Minibinder variants against a DUF5348 domain-containing protein

The target is a DUF5348 domain-containing protein from Chloroflexota.

Target sequence: MEAVECRSDTEYAERPLSLLWQGQRYEIAEIFSRWRGPGEKGFCVKTVNGLAFELTYQEISDDWHVRPI

Starting binder: NLKKKKAVIKEQLKKQKSLGKKVGVDIDEEHLDEMVELLAKMSFKQVENVFEAHLRFLKKYAEKLKDPKERKKLIKEAEKAHKDFVKKLKKLQ

Predicted structure:
Amino acid sequence: MEAVECRSDTEYAERPLSLLWQGQRYEIAEIFSRWRGPGEKGFCVKTVNGLAFELTYQEISDDWHVRPI
Amino acid sequence: NLKKKKAVIKEQLKKQKSLGKKVGVDIDEEHLDEMVELLAKMSFKQVENVFEAHLRFLKKYAEKLKDPKERKKLIKEAEKAHKDFVKKLKKLQ
């Protein structure tokens, strides 16, 4: 149920654009933190409506995880 | 007090970046000043939560180290740095 839409003109999972959490879609306004590990990318983002989320992408499984912060 | 908040945030980002290199984690250094500016505008609780996310990521990859002494040492260092950071943030509230 959790998903992240990314910009199509860059390497996938480089810049998240929107997220789905608890059945609601949120537009991402800012990315204020980024990190990378082996086979994983992480972001902290702020949505247009002022909510903050931690997003992680597992490259091998092609899975996103969304956590409010 | 904004200047002090930015300095505390920047110091912790650099510390976590340094620890990340030891476990193959890269916290984005090229946007360091931009990240500090954005984080400084967030609430103290939100800033704490962001650095907790970084800490979780660091610990996840530190757990994969083969040498149990190095694993334990790095996790303790990361946890102490976070605890000290939270104390500094609380003093600024």

All structures and binding outcomes here are computed predictions, not measurements.

Step 1 applies Asn49Leu + Lys60Arg to the starting binder, with no real change in predicted binding. Both sit in the binder's third helix. Leu49 rests against target Ile69 as the asparagine does, and Arg60 preserves the positive charge and the salt bridge to target Glu40. The starting binder remains the current lead.

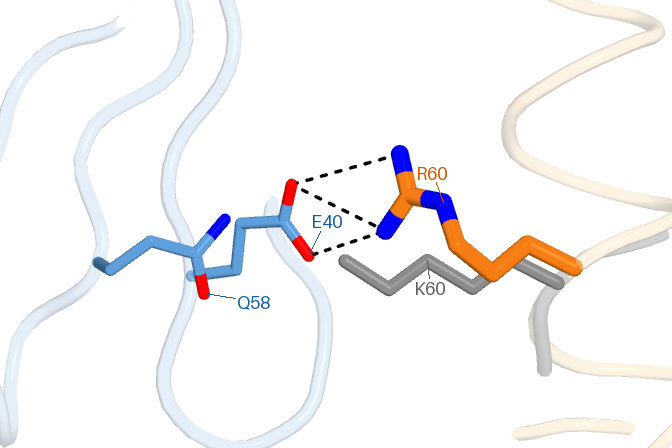
Lys60Arg beside target Glu40 and Gln58, with the old side chain in gray, the new one in orange and target residues in blue. These views use one predicted model apiece and draw its polar contacts as dashes; a bond that most other predictions lack is treated as absent in the text.

Step 2, Val50Met + Ala53Gln, gives a predicted loss. In the current lead's third helix, Val50 touches target Phe32 and Cys44, and Ala53 lies against target Glu54. The variant cannot be placed reliably on the target. The longer side chains may crowd this surface, but neither can be blamed alone.

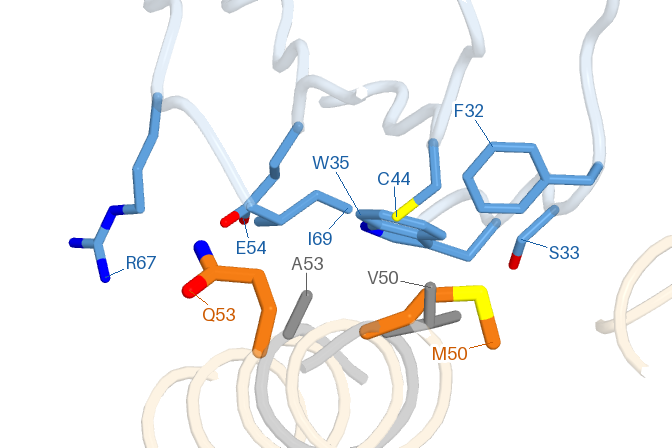
Val50Met + Ala53Gln laid onto the earlier design's pose, with target Phe32, Ser33, Trp35, Cys44, Glu54, Arg67 and Ile69.

In step 3, Asp28Phe leaves the prediction about level. This binder loop residue lies against target Arg34 and forms a backbone-to-backbone hydrogen bond with it, before and after. That bond needs no particular side chain, which may explain the tolerance. Binder Ile27 also picks up target Trp35, without evident benefit, and the mutation is not kept.

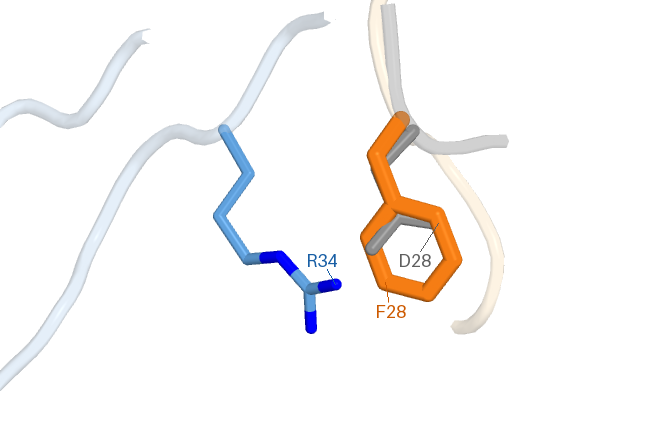
Asp28Phe next to target Arg34.

Step 4 is Ala53Lys, a large predicted loss. The alanine sits against target Glu54, so a lysine might seem well placed for a salt bridge, yet no dependable binding pose emerges. Target Cys44 and Ile69 are also nearby, and a long, charged side chain probably fits poorly in such partly nonpolar surroundings.

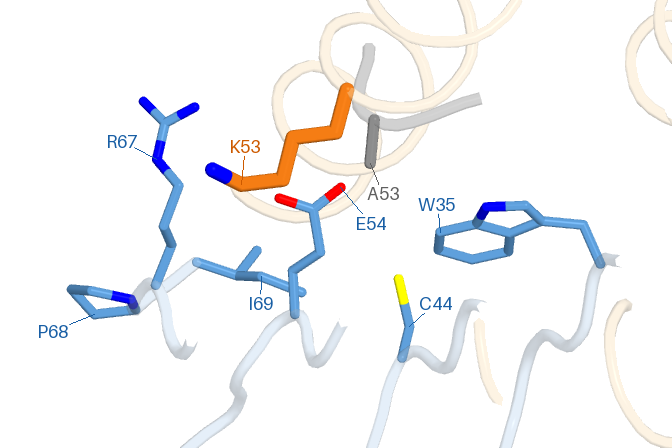
Ala53Lys with target Trp35, Cys44, Glu54, Arg67, Pro68 and Ile69.

Step 5, Met35Asn + Phe57Val, brings a predicted gain. In the binder's second helix, position 35 shifts its contact from target Ser33 to Phe32. In the third helix, Phe57 spreads across target Trp35, Arg36, Gly37 and Glu40, whereas the smaller valine meets only Trp35. Binder Val25 now reaches that tryptophan too, while binder Val50 leaves target Cys44. Smaller side chains may let the binder settle differently, though their separate effects are unknown. This variant becomes the current lead.

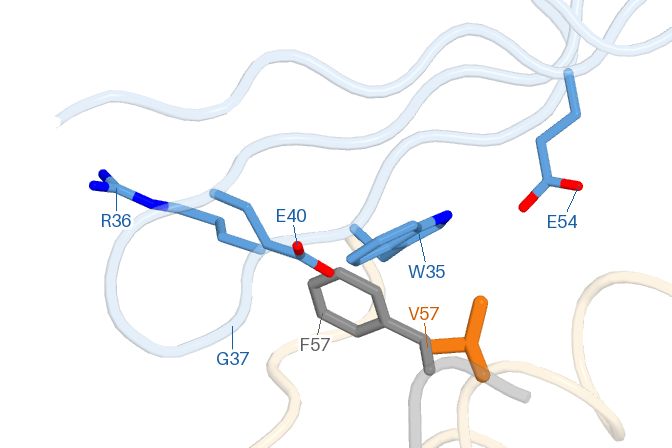
Phe57Val with target Trp35, Arg36, Gly37, Glu40 and Glu54.

Step 6 introduces Asn35Leu + Tyr61Arg, and the result is a predicted loss. In the current lead, Asn35 touches target Phe32, while Tyr61 in the third helix covers target Gly37, Pro38 and Glu40 and hydrogen-bonds to that glutamate. An arginine could in principle pair with Glu40, but the variant's placement is too uncertain to show which mutation does the harm.

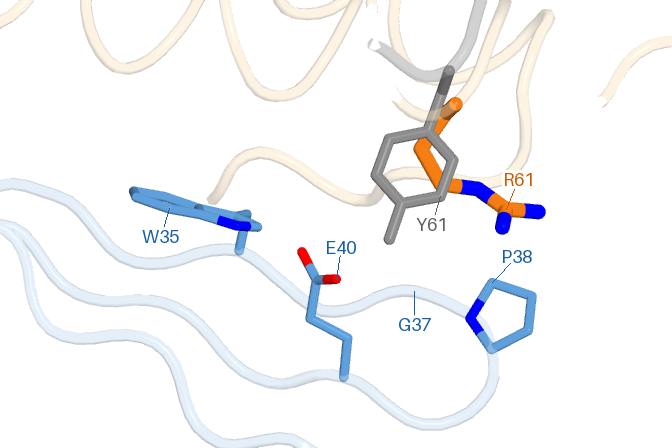
Tyr61Arg near target Trp35, Gly37, Pro38 and Glu40.

With Tyr61Glu in step 7, predicted binding holds steady. The glutamate retains only target Pro38, giving up Gly37 and the hydrogen bond to Glu40. Elsewhere, binder Val50 and Ala53 gain target Cys44 and Glu54, while binder Val25 and Arg56 slip off target Trp35 and Arg67, respectively. The tyrosine's hydrogen bond seems dispensable, or these shifts offset it. The current lead keeps Tyr61.

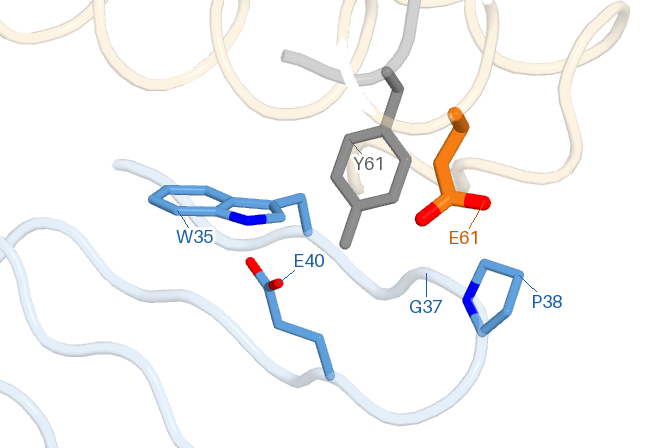
Tyr61Glu near target Trp35, Gly37, Pro38 and Glu40.

Step 8, Leu38Lys + Val57Phe, yields neither a predicted gain nor a loss. In the second helix, Lys38 keeps the leucine's contacts with target Glu30 and Phe32 and adds a hydrogen bond to the backbone of target Ile31. Binder Phe57 recovers its broad footprint, and binder Val25 loses target Trp35. Binder Asp28 gains hydrogen bonds to target Ser33 and the Arg34 backbone. Restoring the phenylalanine at no apparent cost suggests that valine alone may not explain step 5, although Lys38 could be masking a penalty. Neither mutation is kept.

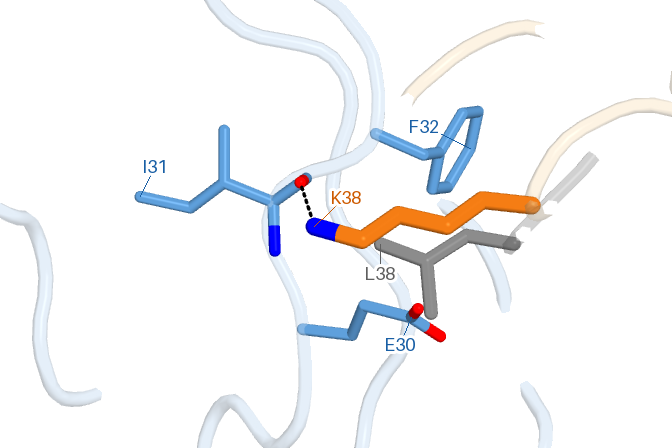
Leu38Lys with target Glu30, Ile31 and Phe32.

Step 9 makes Arg56Ala, and the prediction hardly moves. From the third helix, Arg56 forms a salt bridge with target Glu54 but also lies against the positively charged target Arg67. Alanine makes no lasting contact, so attraction and repulsion disappear together and may roughly cancel. The current lead retains the arginine.

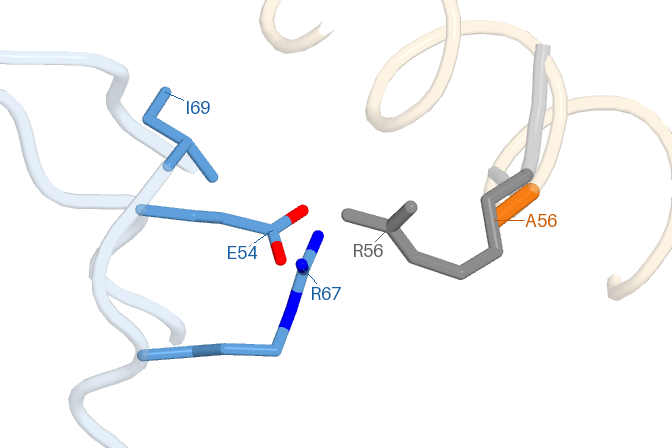
Arg56Ala with target Glu54, Arg67 and Ile69.

In step 10, Met42Leu is predicted to be neutral. Either hydrophobic side chain at this binder loop position covers target Phe32. Leucine also reaches target Lys46, to no clear advantage, and Met42 stays.

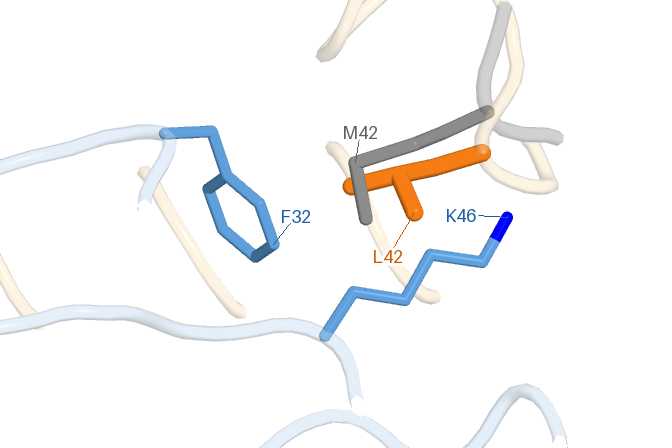
Met42Leu beside target Phe32 and Lys46.

Step 11, Val57Ile, comes out about even with the current lead in predicted binding. Both branched side chains lean on target Trp35, so the extra carbon appears to be tolerated. Binder Gln46 adds a hydrogen bond to the backbone of target Gly50, and binder Val50 meets target Ile69. The mutation is not carried forward.

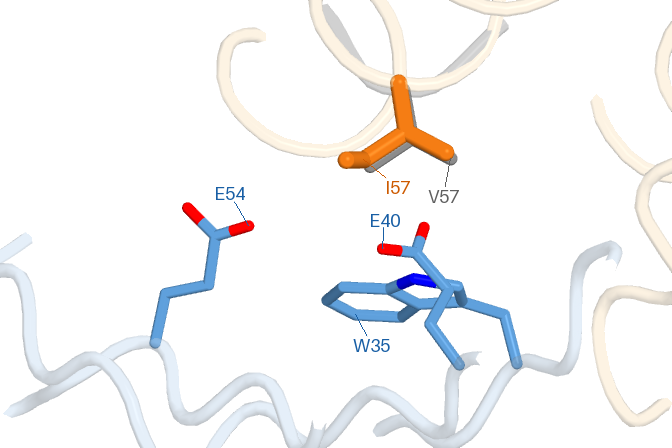
Val57Ile with target Trp35, Glu40 and Glu54.

Step 12 is Ala53Ile, a predicted gain. The alanine only grazes target Cys44, Glu54 and Ile69, whereas isoleucine sits firmly against them. Binder Val50 also gains target Ile69, and binder Arg56 stops pressing on target Arg67, though their charges remain close. A branched, nonpolar side chain plausibly fills space that alanine leaves empty, without burying a polar tip as lysine or glutamine might. Ile53 joins the current lead.

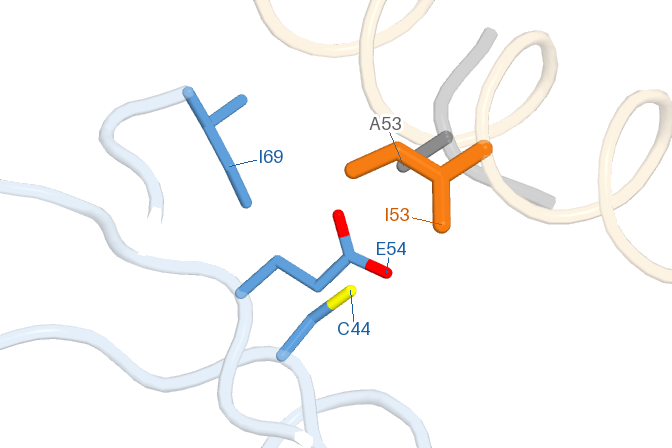
Ala53Ile with target Cys44, Glu54 and Ile69.

In step 13, Val50Thr produces a predicted gain. Valine contacts target Phe32 and Ile69, and threonine keeps only Phe32. The two are similar in shape, with a hydroxyl replacing a methyl group, but no new hydrogen bond to the target appears, so the contacts do not explain the result. Thr50 is carried forward.

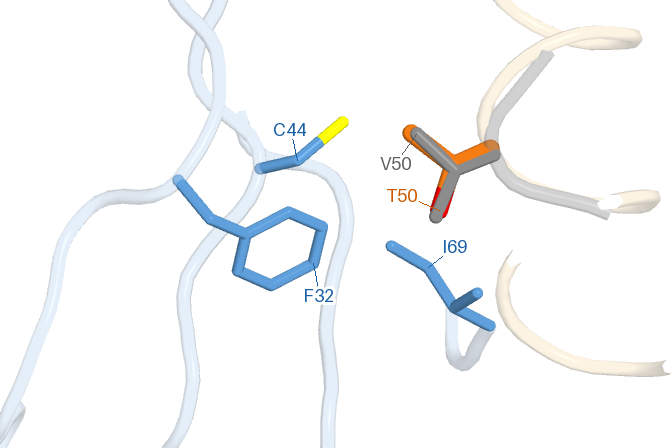
Val50Thr with target Phe32, Cys44 and Ile69.

Step 14, Leu39Met, makes little difference to the prediction. This second-helix position rests on target Phe32 with either residue, and both presumably offer the ring enough nonpolar surface. Leu39 stays.

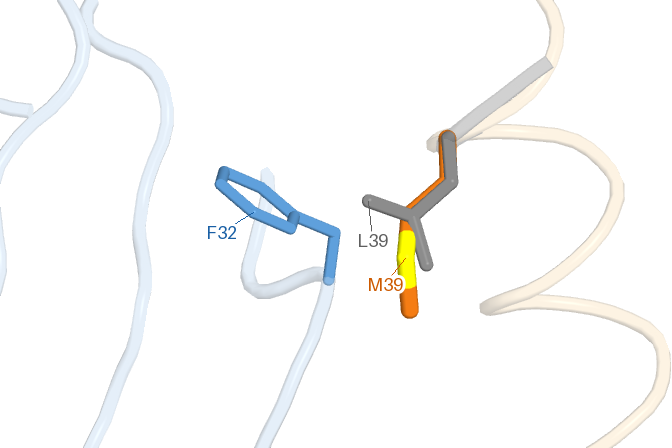
Leu39Met beside target Phe32.

Step 15 combines Leu39Asp + Arg56Lys, for a large predicted loss. Asp39 gives up the leucine's hold on target Phe32, and Lys56 loses the salt bridge to target Glu54 while staying near the like charge of target Arg67. Binder Asn35 and Leu38 also come away from target Phe32 and Glu30, respectively. New salt bridges, from binder Glu30 to target Arg15 and from binder Lys41 to target Glu30, do not compensate. Since removing Arg56 is tolerated in step 9, a charge facing the aromatic ring is the likelier cause, though the pair does not isolate it. Both mutations are dropped.

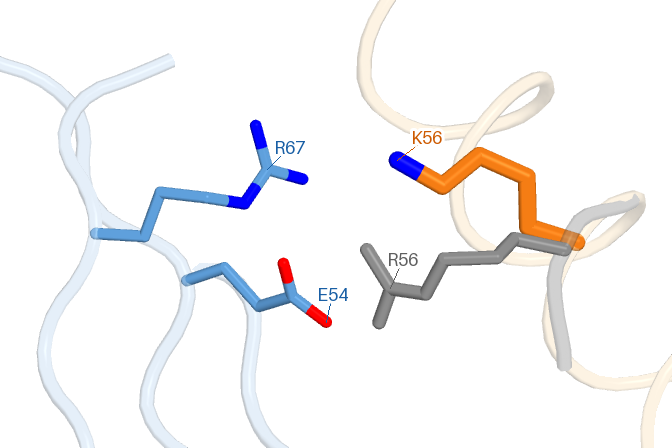
Arg56Lys with target Glu54 and Arg67.

Step 16 tries Met42Leu with Ile53 and Thr50 now in place, and predicted binding is essentially unchanged. Leucine covers target Phe32 as methionine does, this time without reaching target Lys46. The current lead stands.

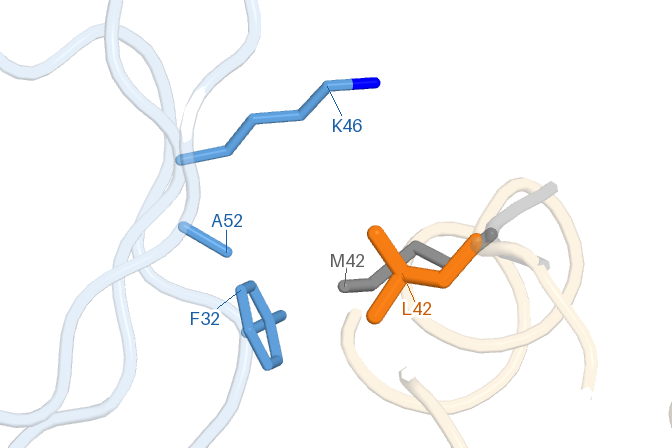
Met42Leu with target Phe32, Lys46 and Ala52.

The best-ranked design carries Met35Asn + Val50Thr + Ala53Ile + Phe57Val. It shows a large predicted gain over the start, and its interface is modelled with confidence.

Final binder: NLKKKKAVIKEQLKKQKSLGKKVGVDIDEEHLDENVELLAKMSFKQVENTFEIHLRVLKKYAEKLKDPKERKKLIKEAEKAHKDFVKKLKKLQ

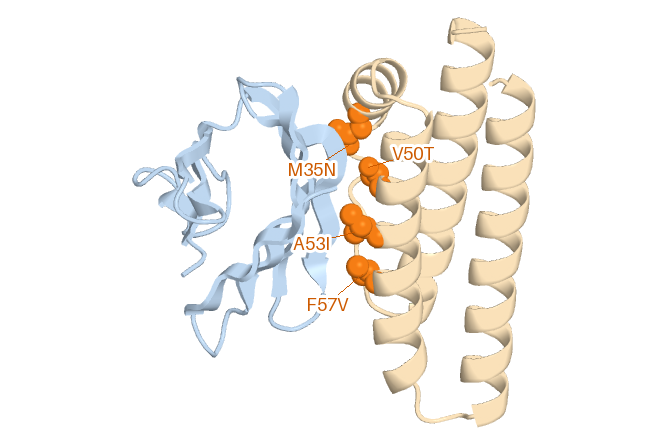
The whole final complex, with the target in pale blue, the binder in pale orange and the side chains that differ from the start as orange spheres.

The predictions favor a binder that gathers around target Phe32 and Trp35. Binder Asn35, Leu38, Leu39, Met42 and Thr50 surround the phenylalanine, with leucine or methionine serving about equally at 39 and 42, and threonine preferred to valine at 50. Binder Val25 and Val57 cover the tryptophan, and isoleucine also suits 57. Asn35 and Val57 are favored as a pair, with their shares unresolved. The clearest preference is at binder position 53, for a branched hydrophobic side chain against target Cys44, Glu54 and Ile69.

Around this core, binder loop positions 26 and 28 form backbone hydrogen bonds with target Arg36 and Arg34, and binder His54 hydrogen-bonds to target Ser33. Binder Arg56 pairs with target Glu54, and binder Lys60 and Tyr61 with target Glu40, though each of these binder residues tolerates some substitution. The predictions argue most directly against lysine at binder position 53. On the less certain evidence of paired mutations, they also disfavor Leu39Asp + Arg56Lys, Val50Met + Ala53Gln and Asn35Leu + Tyr61Arg.